A lysine juts from the first helix of this target, a nuclear transport factor 2 family protein from Litorivivens sp. Its positive charge sits beside a greasy patch and the open edge of a β-sheet, and a 67-residue minibinder is modelled across all three features.

Target sequence: MDIIALFKAYAEAFELTYEDDDWSRLEPHFAPQACYLPGNGQTLNGREKVIAYLRDNVNKIDRRFDSRAPSLVDAAITDNQFKLTWRAEYKKEGLPDLVIGGLEIATFEDGRIVHLEDIYEPEVVAGFEWWMSEYGDRLV

Starting binder: MSLLEMFIKQGAEAELKSTIGGKEKAIILKKDENGEYYLVIKDGEKETRIPIPEVEDLEEIEKWLNE

Folding the sequences together gives this model.
Amino acid sequence: MDIIALFKAYAEAFELTYEDDDWSRLEPHFAPQACYLPGNGQTLNGREKVIAYLRDNVNKIDRRFDSRAPSLVDAAITDNQFKLTWRAEYKKEGLPDLVIGGLEIATFEDGRIVHLEDIYEPEVVAGFEWWMSEYGDRLV
Amino acid sequence: MSLLEMFIKQGAEAELKSTIGGKEKAIILKKDENGEYYLVIKDGEKETRIPIPEVEDLEEIEKWLNE
Repeated sequence: MDIIALFKAYAEAFELTYEDDDWSRLEPHFAPQACYLPGNGQTLNGREKVIAYLRDNVNKIDRRFDSRAPSLVDAAITDNQFKLTWRAEYKKEGLPDLVIGGLEIATFEDGRIVHLEDIYEPEVVAGFEWWMSEYGDRLV
Repeated sequence: MSLLEMFIKQGAEAELKSTIGGKEKAIILKKDENGEYYLVIKDGEKETRIPIPEVEDLEEIEKWLNE
């Protein structure tokens, strides 16, 4: 099973989905029983709930900015798990840039994601919460 | 596009690691003192250095991590 190719296909599908808002595109990338831990203490069980959460999160955060620029920092494979250290820069005219990053772990079975987890350092979480408290009312 | 090509476009150095069935591999993307990229390929204890211009297919080298 080519874990790198599977994750790249998912990431590409996500970027296309971000552009045209067609969230059904993500369905074949997730197992029906997929589980998502988004890094805030919640657990989303089942493909439908995972995709709905991803959509809602993009709408309430990412789409409120003028742009976002994701980048990769490092990657690792352990058996059927792909681990990505990522960073994203968010820009809104008239506001300071917001830079966040984290670790995303995708576990694959039968060519589909069965478990997705996002992990953030406490400093990143605190920085995001501070930025939103100072400037969040000025997002669209 | 390969992950290695994405890192190069970002101007970044990076490490791609793999542990499958206890077998450890790594591809380390580095810049030399002139800013020119090269790979360090680790296959267990064996280590090979190759300048990026000498690499024929970055996707094939990256695909090797899944083997």

The structures and outcomes described here are all computed, and none has been checked by experiment.

That lysine is the target's Lys8, which forms a salt bridge with binder Glu62. Next to it, target Ile4 meets binder Leu3, Glu62, Leu65 and Asn66. The binder's first helix also covers target Leu72 and Val73, while its first strand pairs with the target's backbone from Asp74 to Asp79. Every change below is made in the binder, and each candidate is compared with the current lead, initially the starting design.

## Candidate 1: positions 3 and 7

Leu3Met + Phe7Trp performs about as well in silico as the current lead and is not kept. In the first helix, Leu3 touches target Ile4, Lys8 and Phe82, whereas methionine retains only Phe82. Tryptophan keeps the contacts with target Leu72 and Val73, reaches Asp74 and hydrogen-bonds to the Leu72 backbone. Binder Gln10 loses its own bond there, so gains and losses may cancel.

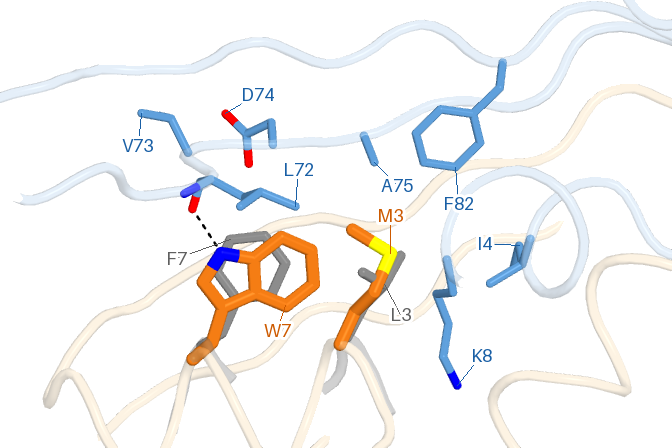
Leu3Met + Phe7Trp near target Ile4, Lys8, Leu72, Val73 and Phe82, with old side chains gray, new ones orange and target residues blue. Here and below, any dashes link polar atoms that lie close in one sampled model; the discussion ignores those that don't recur across predictions.

## Candidate 2: position 62

With Glu62Phe, the modelled interface deteriorates sharply, and the binder can no longer be placed reliably. This glutamate in the second helix lies against target Ile4 and pairs with Lys8. A phenyl ring could offer greasy contact but cannot form the salt bridge, a likely source of the damage.

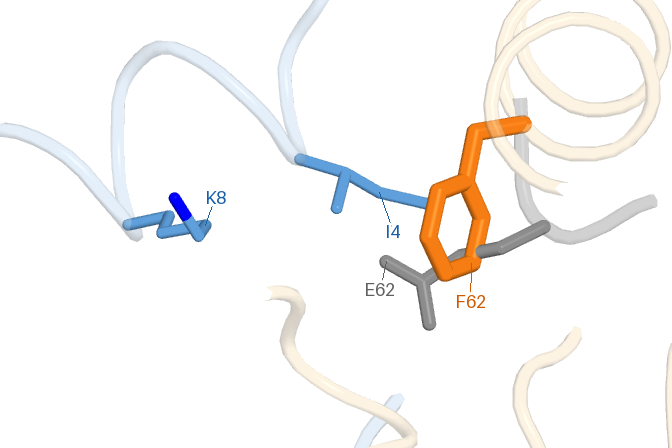
Glu62Phe beside target Ile4 and Lys8.

## Candidate 3: positions 59 and 65

Glu59Asn + Leu65Asp underperforms badly in silico, yielding no trustworthy binding arrangement. Both sit in the second helix, where Glu59 only grazes target Lys8 and Leu65 rests on Ile4. Putting a carboxylate against isoleucine is probably costly, though removing a negative charge near the lysine may also contribute.

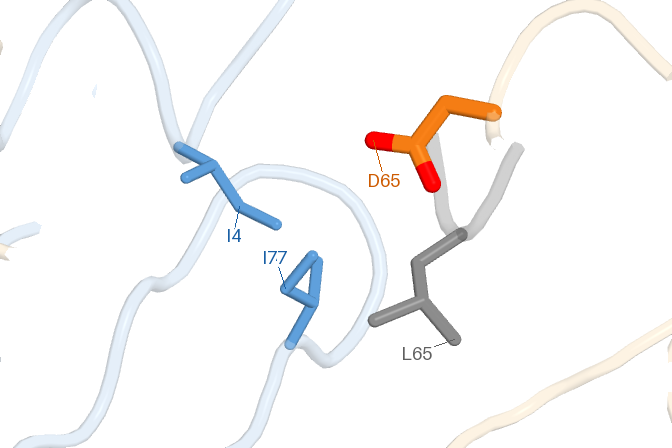
Leu65Asp overlaid on the earlier complex, with target Ile4 and Ile77.

## Candidate 4: position 36

Glu36Asp leaves the modelled interaction essentially unchanged and is set aside. This position in the third strand has no lasting contact with the target before or after, so shortening the side chain has little to affect.

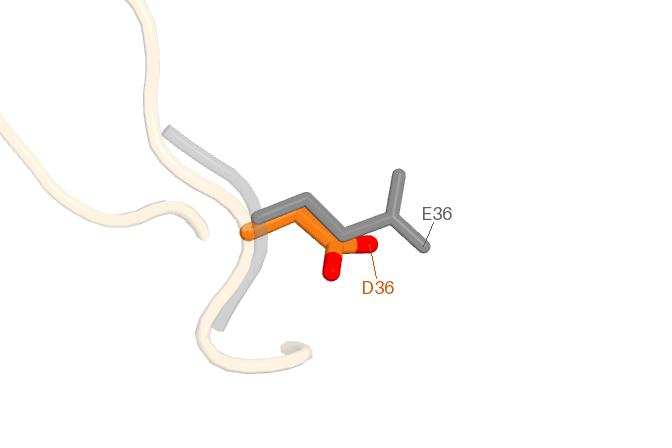
Glu36Asp, with no target residue near enough to show.

## Candidate 5: position 7

The modelled interaction gets much weaker with Phe7Tyr. The ring still lies on target Leu72 and Val73, and the residue adds hydrogen bonds to the Val73 and Asp74 backbone. Binder Gln10 loses its bond to Leu72, but that also happens in the tolerated tryptophan candidate, so the contacts do not fully explain the drop. Extra hydrogen bonds are no guarantee of a better design.

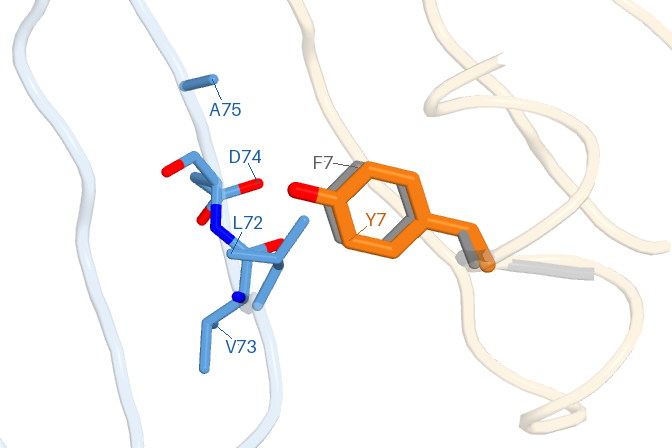
Phe7Tyr beside target Leu72, Val73, Asp74 and Ala75.

## Candidate 6: positions 7 and 15

Phe7Asp + Glu15Asp greatly underperforms in silico, and the model cannot settle on a placement. Aspartate replaces the ring covering target Leu72 and Val73 with a charge that prefers water. That seems the likelier problem, but the change to Glu15, which has a backbone hydrogen bond with target Asp74, is not tested separately.

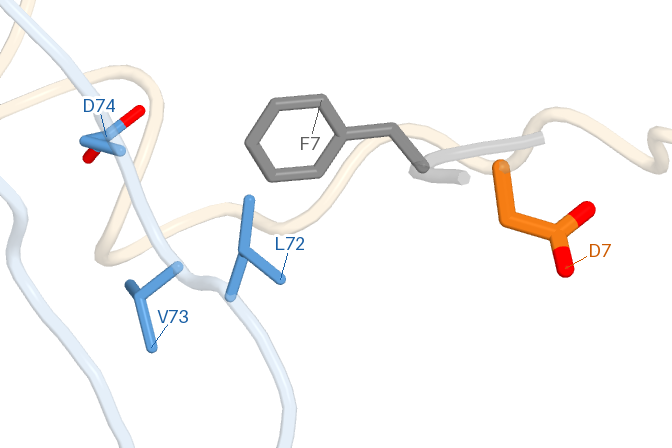
Phe7Asp overlaid on the earlier complex, near target Leu72, Val73 and Asp74.

## Candidate 7: position 19

Under Thr19Ile, the modelled interface deteriorates. This first-strand residue pairs backbone to backbone with target Ile77 and Asp79, and isoleucine preserves those bonds. Both side chains are β-branched and suit a strand, so the cost may come from trading a hydroxyl for a larger nonpolar group.

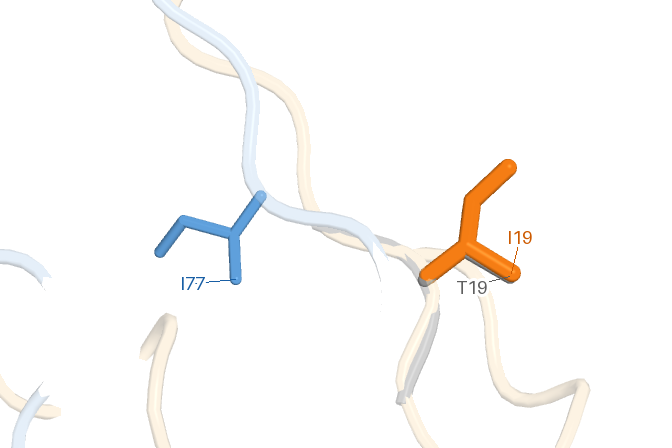
Thr19Ile next to target Ile77.

## Candidate 8: position 19

Thr19Phe makes the modelled interaction far weaker. Again the backbone bonds to target Ile77 and Asp79 persist, leaving no lost contact to blame. The ring finds no new partner, which suggests that hydrophobic bulk brings a penalty here with nothing in return.

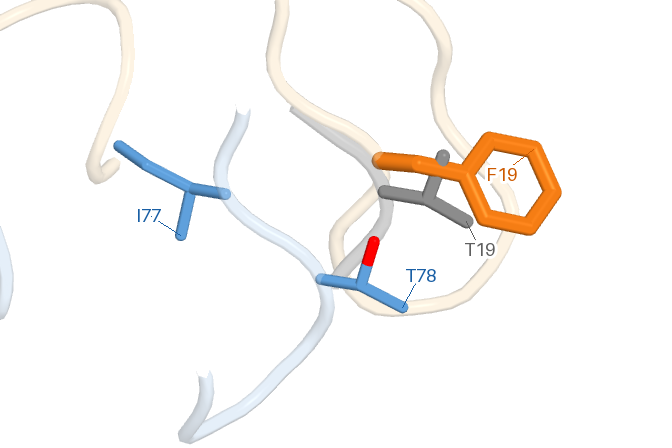
Phenylalanine in place of Thr19, beside target Ile77 and Thr78.

## Candidate 9: positions 7 and 66

Phe7Leu + Asn66Thr outperforms the starting design in silico and becomes the current lead. Leucine keeps contact with target Leu72 but releases Val73, while binder Leu3 now reaches Leu72 and Met6 leaves it. Near the end of the second helix, threonine retains the hydrogen bond to target Asp2 and the contact with Ile4, giving up asparagine's bond to the Ile3 backbone and its packing against Asp2. Compact side chains may fit these spots better, although neither change can be credited alone.

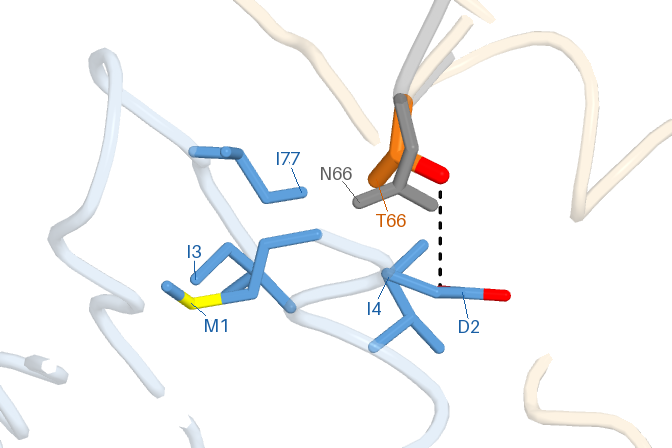
Asn66Thr among target Met1, Asp2, Ile3, Ile4 and Ile77.

## Candidate 10: position 19

Thr19Asn is about level with the current lead in silico and is not adopted. The backbone pairing with target Ile77 and Asp79 holds, as it does with isoleucine and phenylalanine. Since only asparagine is tolerated among these replacements, the position appears to prefer a small polar side chain.

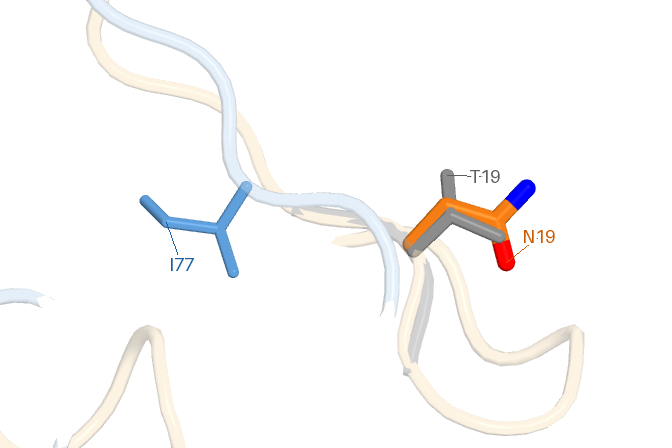
Thr19Asn alongside target Ile77.

## Candidate 11: position 62

The modelled interaction gets weaker with Glu62Asp. Aspartate still touches target Ile4 and bridges to Lys8, but on the strand, binder Glu15 loses its backbone pairing with target Ala75 and Lys17 its contact with Ala76. Reaching the lysine with a shorter side chain may pull the binder slightly out of position.

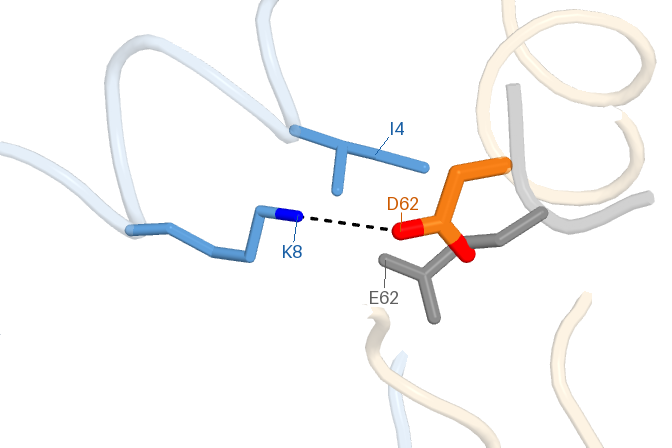
Aspartate in place of Glu62, facing target Ile4 and Lys8.

## Candidate 12: positions 16 and 17

Leu16Trp + Lys17Tyr causes the modelled interface to deteriorate severely, with no dependable docking. In the current lead, Leu16 touches target Ala75, while Lys17 lies over Ala76 and pairs with the backbone of Ala75 and Ile77. Adjacent aromatic rings may crowd the middle of this strand pairing, but their individual effects are unknown.

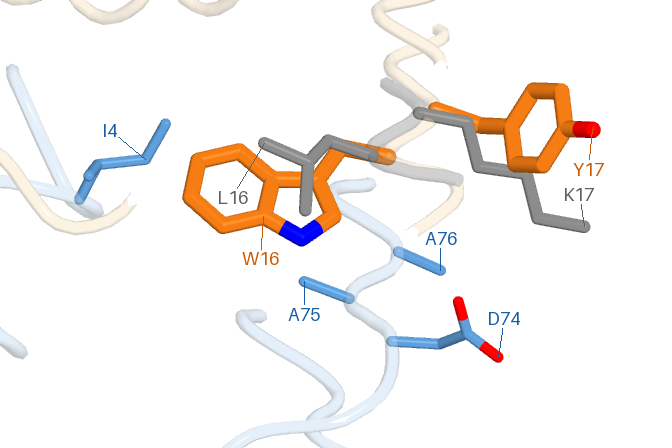
Leu16Trp + Lys17Tyr near target Ile4, Asp74, Ala75 and Ala76.

## Candidate 13: position 17

On its own, Lys17Trp underperforms by a wide margin in silico. Tryptophan keeps the lysine's backbone bonds and its contact with target Ala76. However, the binder's Gln10 loses its bond to Leu72, Ser18 its contact with Ile77, and Thr19 its pairing with Asp79. Binder Ile20 newly touches target Thr78 and Asp79, suggesting that the strand shifts unhelpfully.

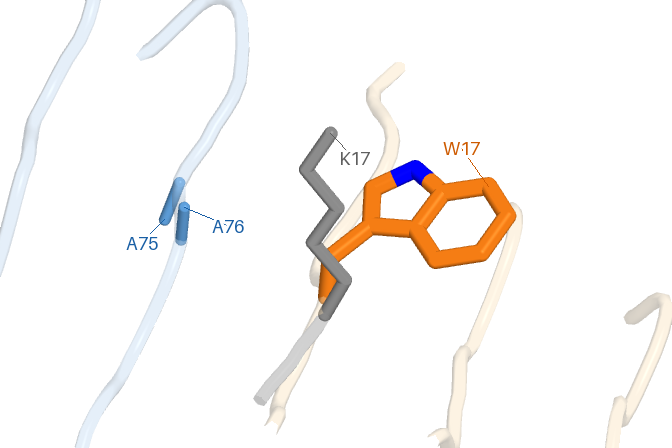
Lys17Trp beside target Ala75 and Ala76.

## Candidate 14: position 62

Glu62Lys leaves the modelled interaction much weaker. The binder adopts a different orientation, in which the new lysine abandons target Ile4 and Lys8 and forms a salt bridge with Glu134. Repulsion from Lys8 plausibly drives the move. Together with the phenylalanine and aspartate results, this suggests that both glutamate's charge and its length matter.

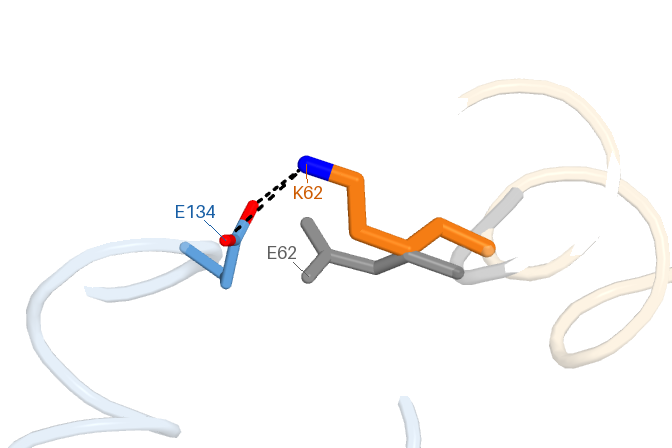
Glu62Lys near target Glu134, with the earlier binder superimposed on this candidate's arrangement.

## Candidate 15: position 17

With Lys17Ile, the modelled interface deteriorates markedly. The backbone bonds remain, but contact with target Ala76 disappears. Binder Gln10 and Ser18 lose the same interactions as with tryptophan, Glu59 loses a salt bridge it makes to target Lys8 in the current lead, and Ile20 picks up Asp79. Every replacement tried here removes a flexible, positive side chain, which may suit a strand flanked by target Asp74 and Asp79.

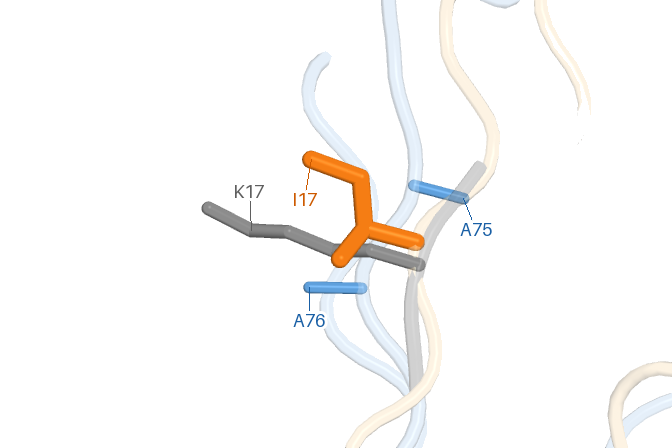
Lys17Ile next to target Ala75 and Ala76.

## Candidate 16: position 63

Lys63Met makes no appreciable difference in silico, so the current lead stands. Either side chain in this second-helix position only brushes target Asp2. Opposite charges at such a glancing contact seem to contribute little.

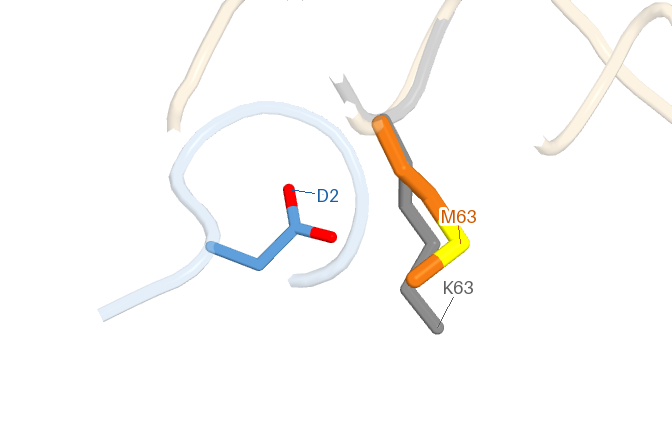
Lys63Met near target Asp2.

## Candidate 17: position 14

The modelled interface improves with Ala14Gly, which is carried into the current lead. At the start of the first strand, both residues have only marginal contact with target Val73 and Asp74. Binder Leu16 even loses its contact with Ala75, and Thr66 its hydrogen bond to Asp2, so the contacts do not explain the gain. Glycine's backbone freedom might ease the entry into the strand.

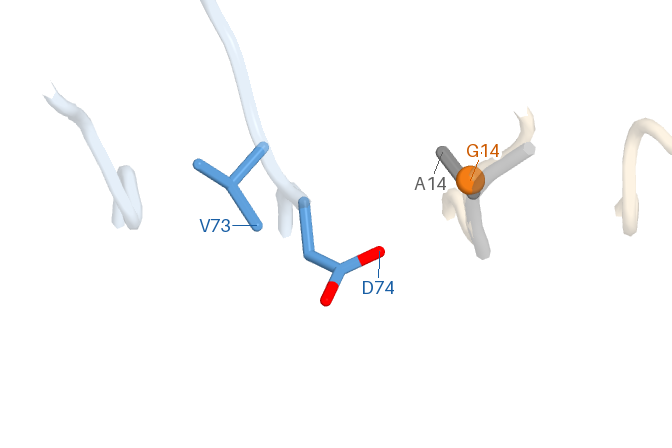
Ala14Gly beside target Val73 and Asp74.

## Candidate 18: positions 10 and 13

Gln10Asn + Glu13Pro underperforms in silico. Glutamine rests against target Ser71 and hydrogen-bonds to the Leu72 backbone, while the shorter asparagine scarcely reaches either. In the loop, proline loses Glu13's faint contact with Val73. Binder Met1 and Glu59 also let go of target Lys8, although Met6 and Leu16 regain Leu72 and Ala75, respectively. Lost reach, a stiffer loop or both could be responsible.

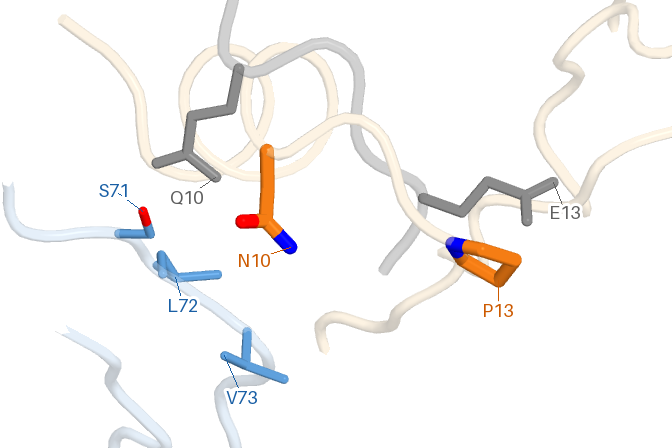
Gln10Asn + Glu13Pro near target Ser71, Leu72 and Val73.

## Candidate 19: positions 3 and 62

Leu3Glu + Glu62Asp makes the modelled interaction far weaker, and no convincing complex emerges. Leu3 nestles among target Ile4, Lys8, Leu72 and Phe82, a mostly nonpolar setting for a carboxylate. Shortening Glu62, the partner of Lys8, is already harmful alone in an earlier lead, and the charge at position 3 probably deepens the loss.

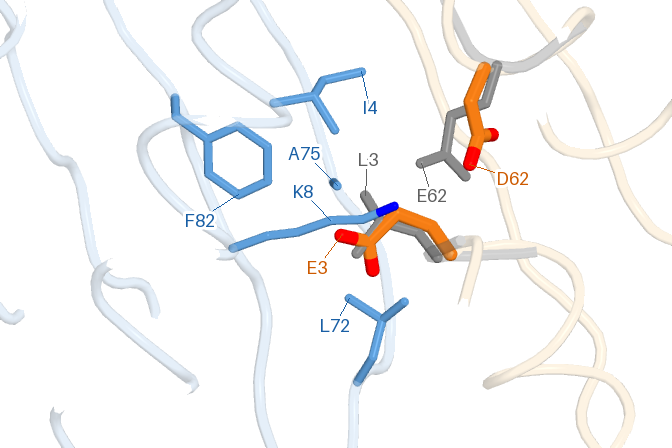
Leu3Glu + Glu62Asp among target Ile4, Lys8, Leu72, Ala75 and Phe82.

## What the predictions favor

The best design is candidate 17, combining Phe7Leu + Ala14Gly + Asn66Thr. It far outperforms the start in silico, and its interface is predicted with confidence.

Final binder: MSLLEMLIKQGAEGELKSTIGGKEKAIILKKDENGEYYLVIKDGEKETRIPIPEVEDLEEIEKWLTE

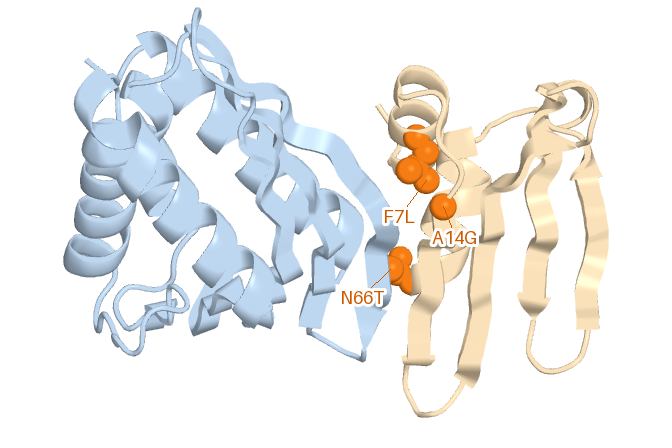
The final complex, with the target pale blue, the binder pale orange and the changed side chains as orange spheres.

Around target Ile4, Leu72 and Phe82, the predictions favor nonpolar cover from binder Leu3, Leu7 and Leu65, with Thr66 at the rim. Target Lys8 is best met by a full-length glutamate at binder position 62, supported by Glu59. Glutamine at position 10 has the reach to bond with the target's Leu72 backbone.

Along the sheet edge, binder residues 15, 17, 19 and 21 supply backbone hydrogen bonds, while Ser18 and Ile20 cover target Ile77. Side chains still matter on this strand: the models prefer glycine over alanine at 14, lysine at 17, and threonine or asparagine at 19.

The predictions argue against hydrophobic replacements at 17 and 19, tyrosine at 7, and shortening, neutralizing or reversing the charged side chain at 62. Acids at 3, 7 or 65 also look unfavorable, though each is seen only alongside another change.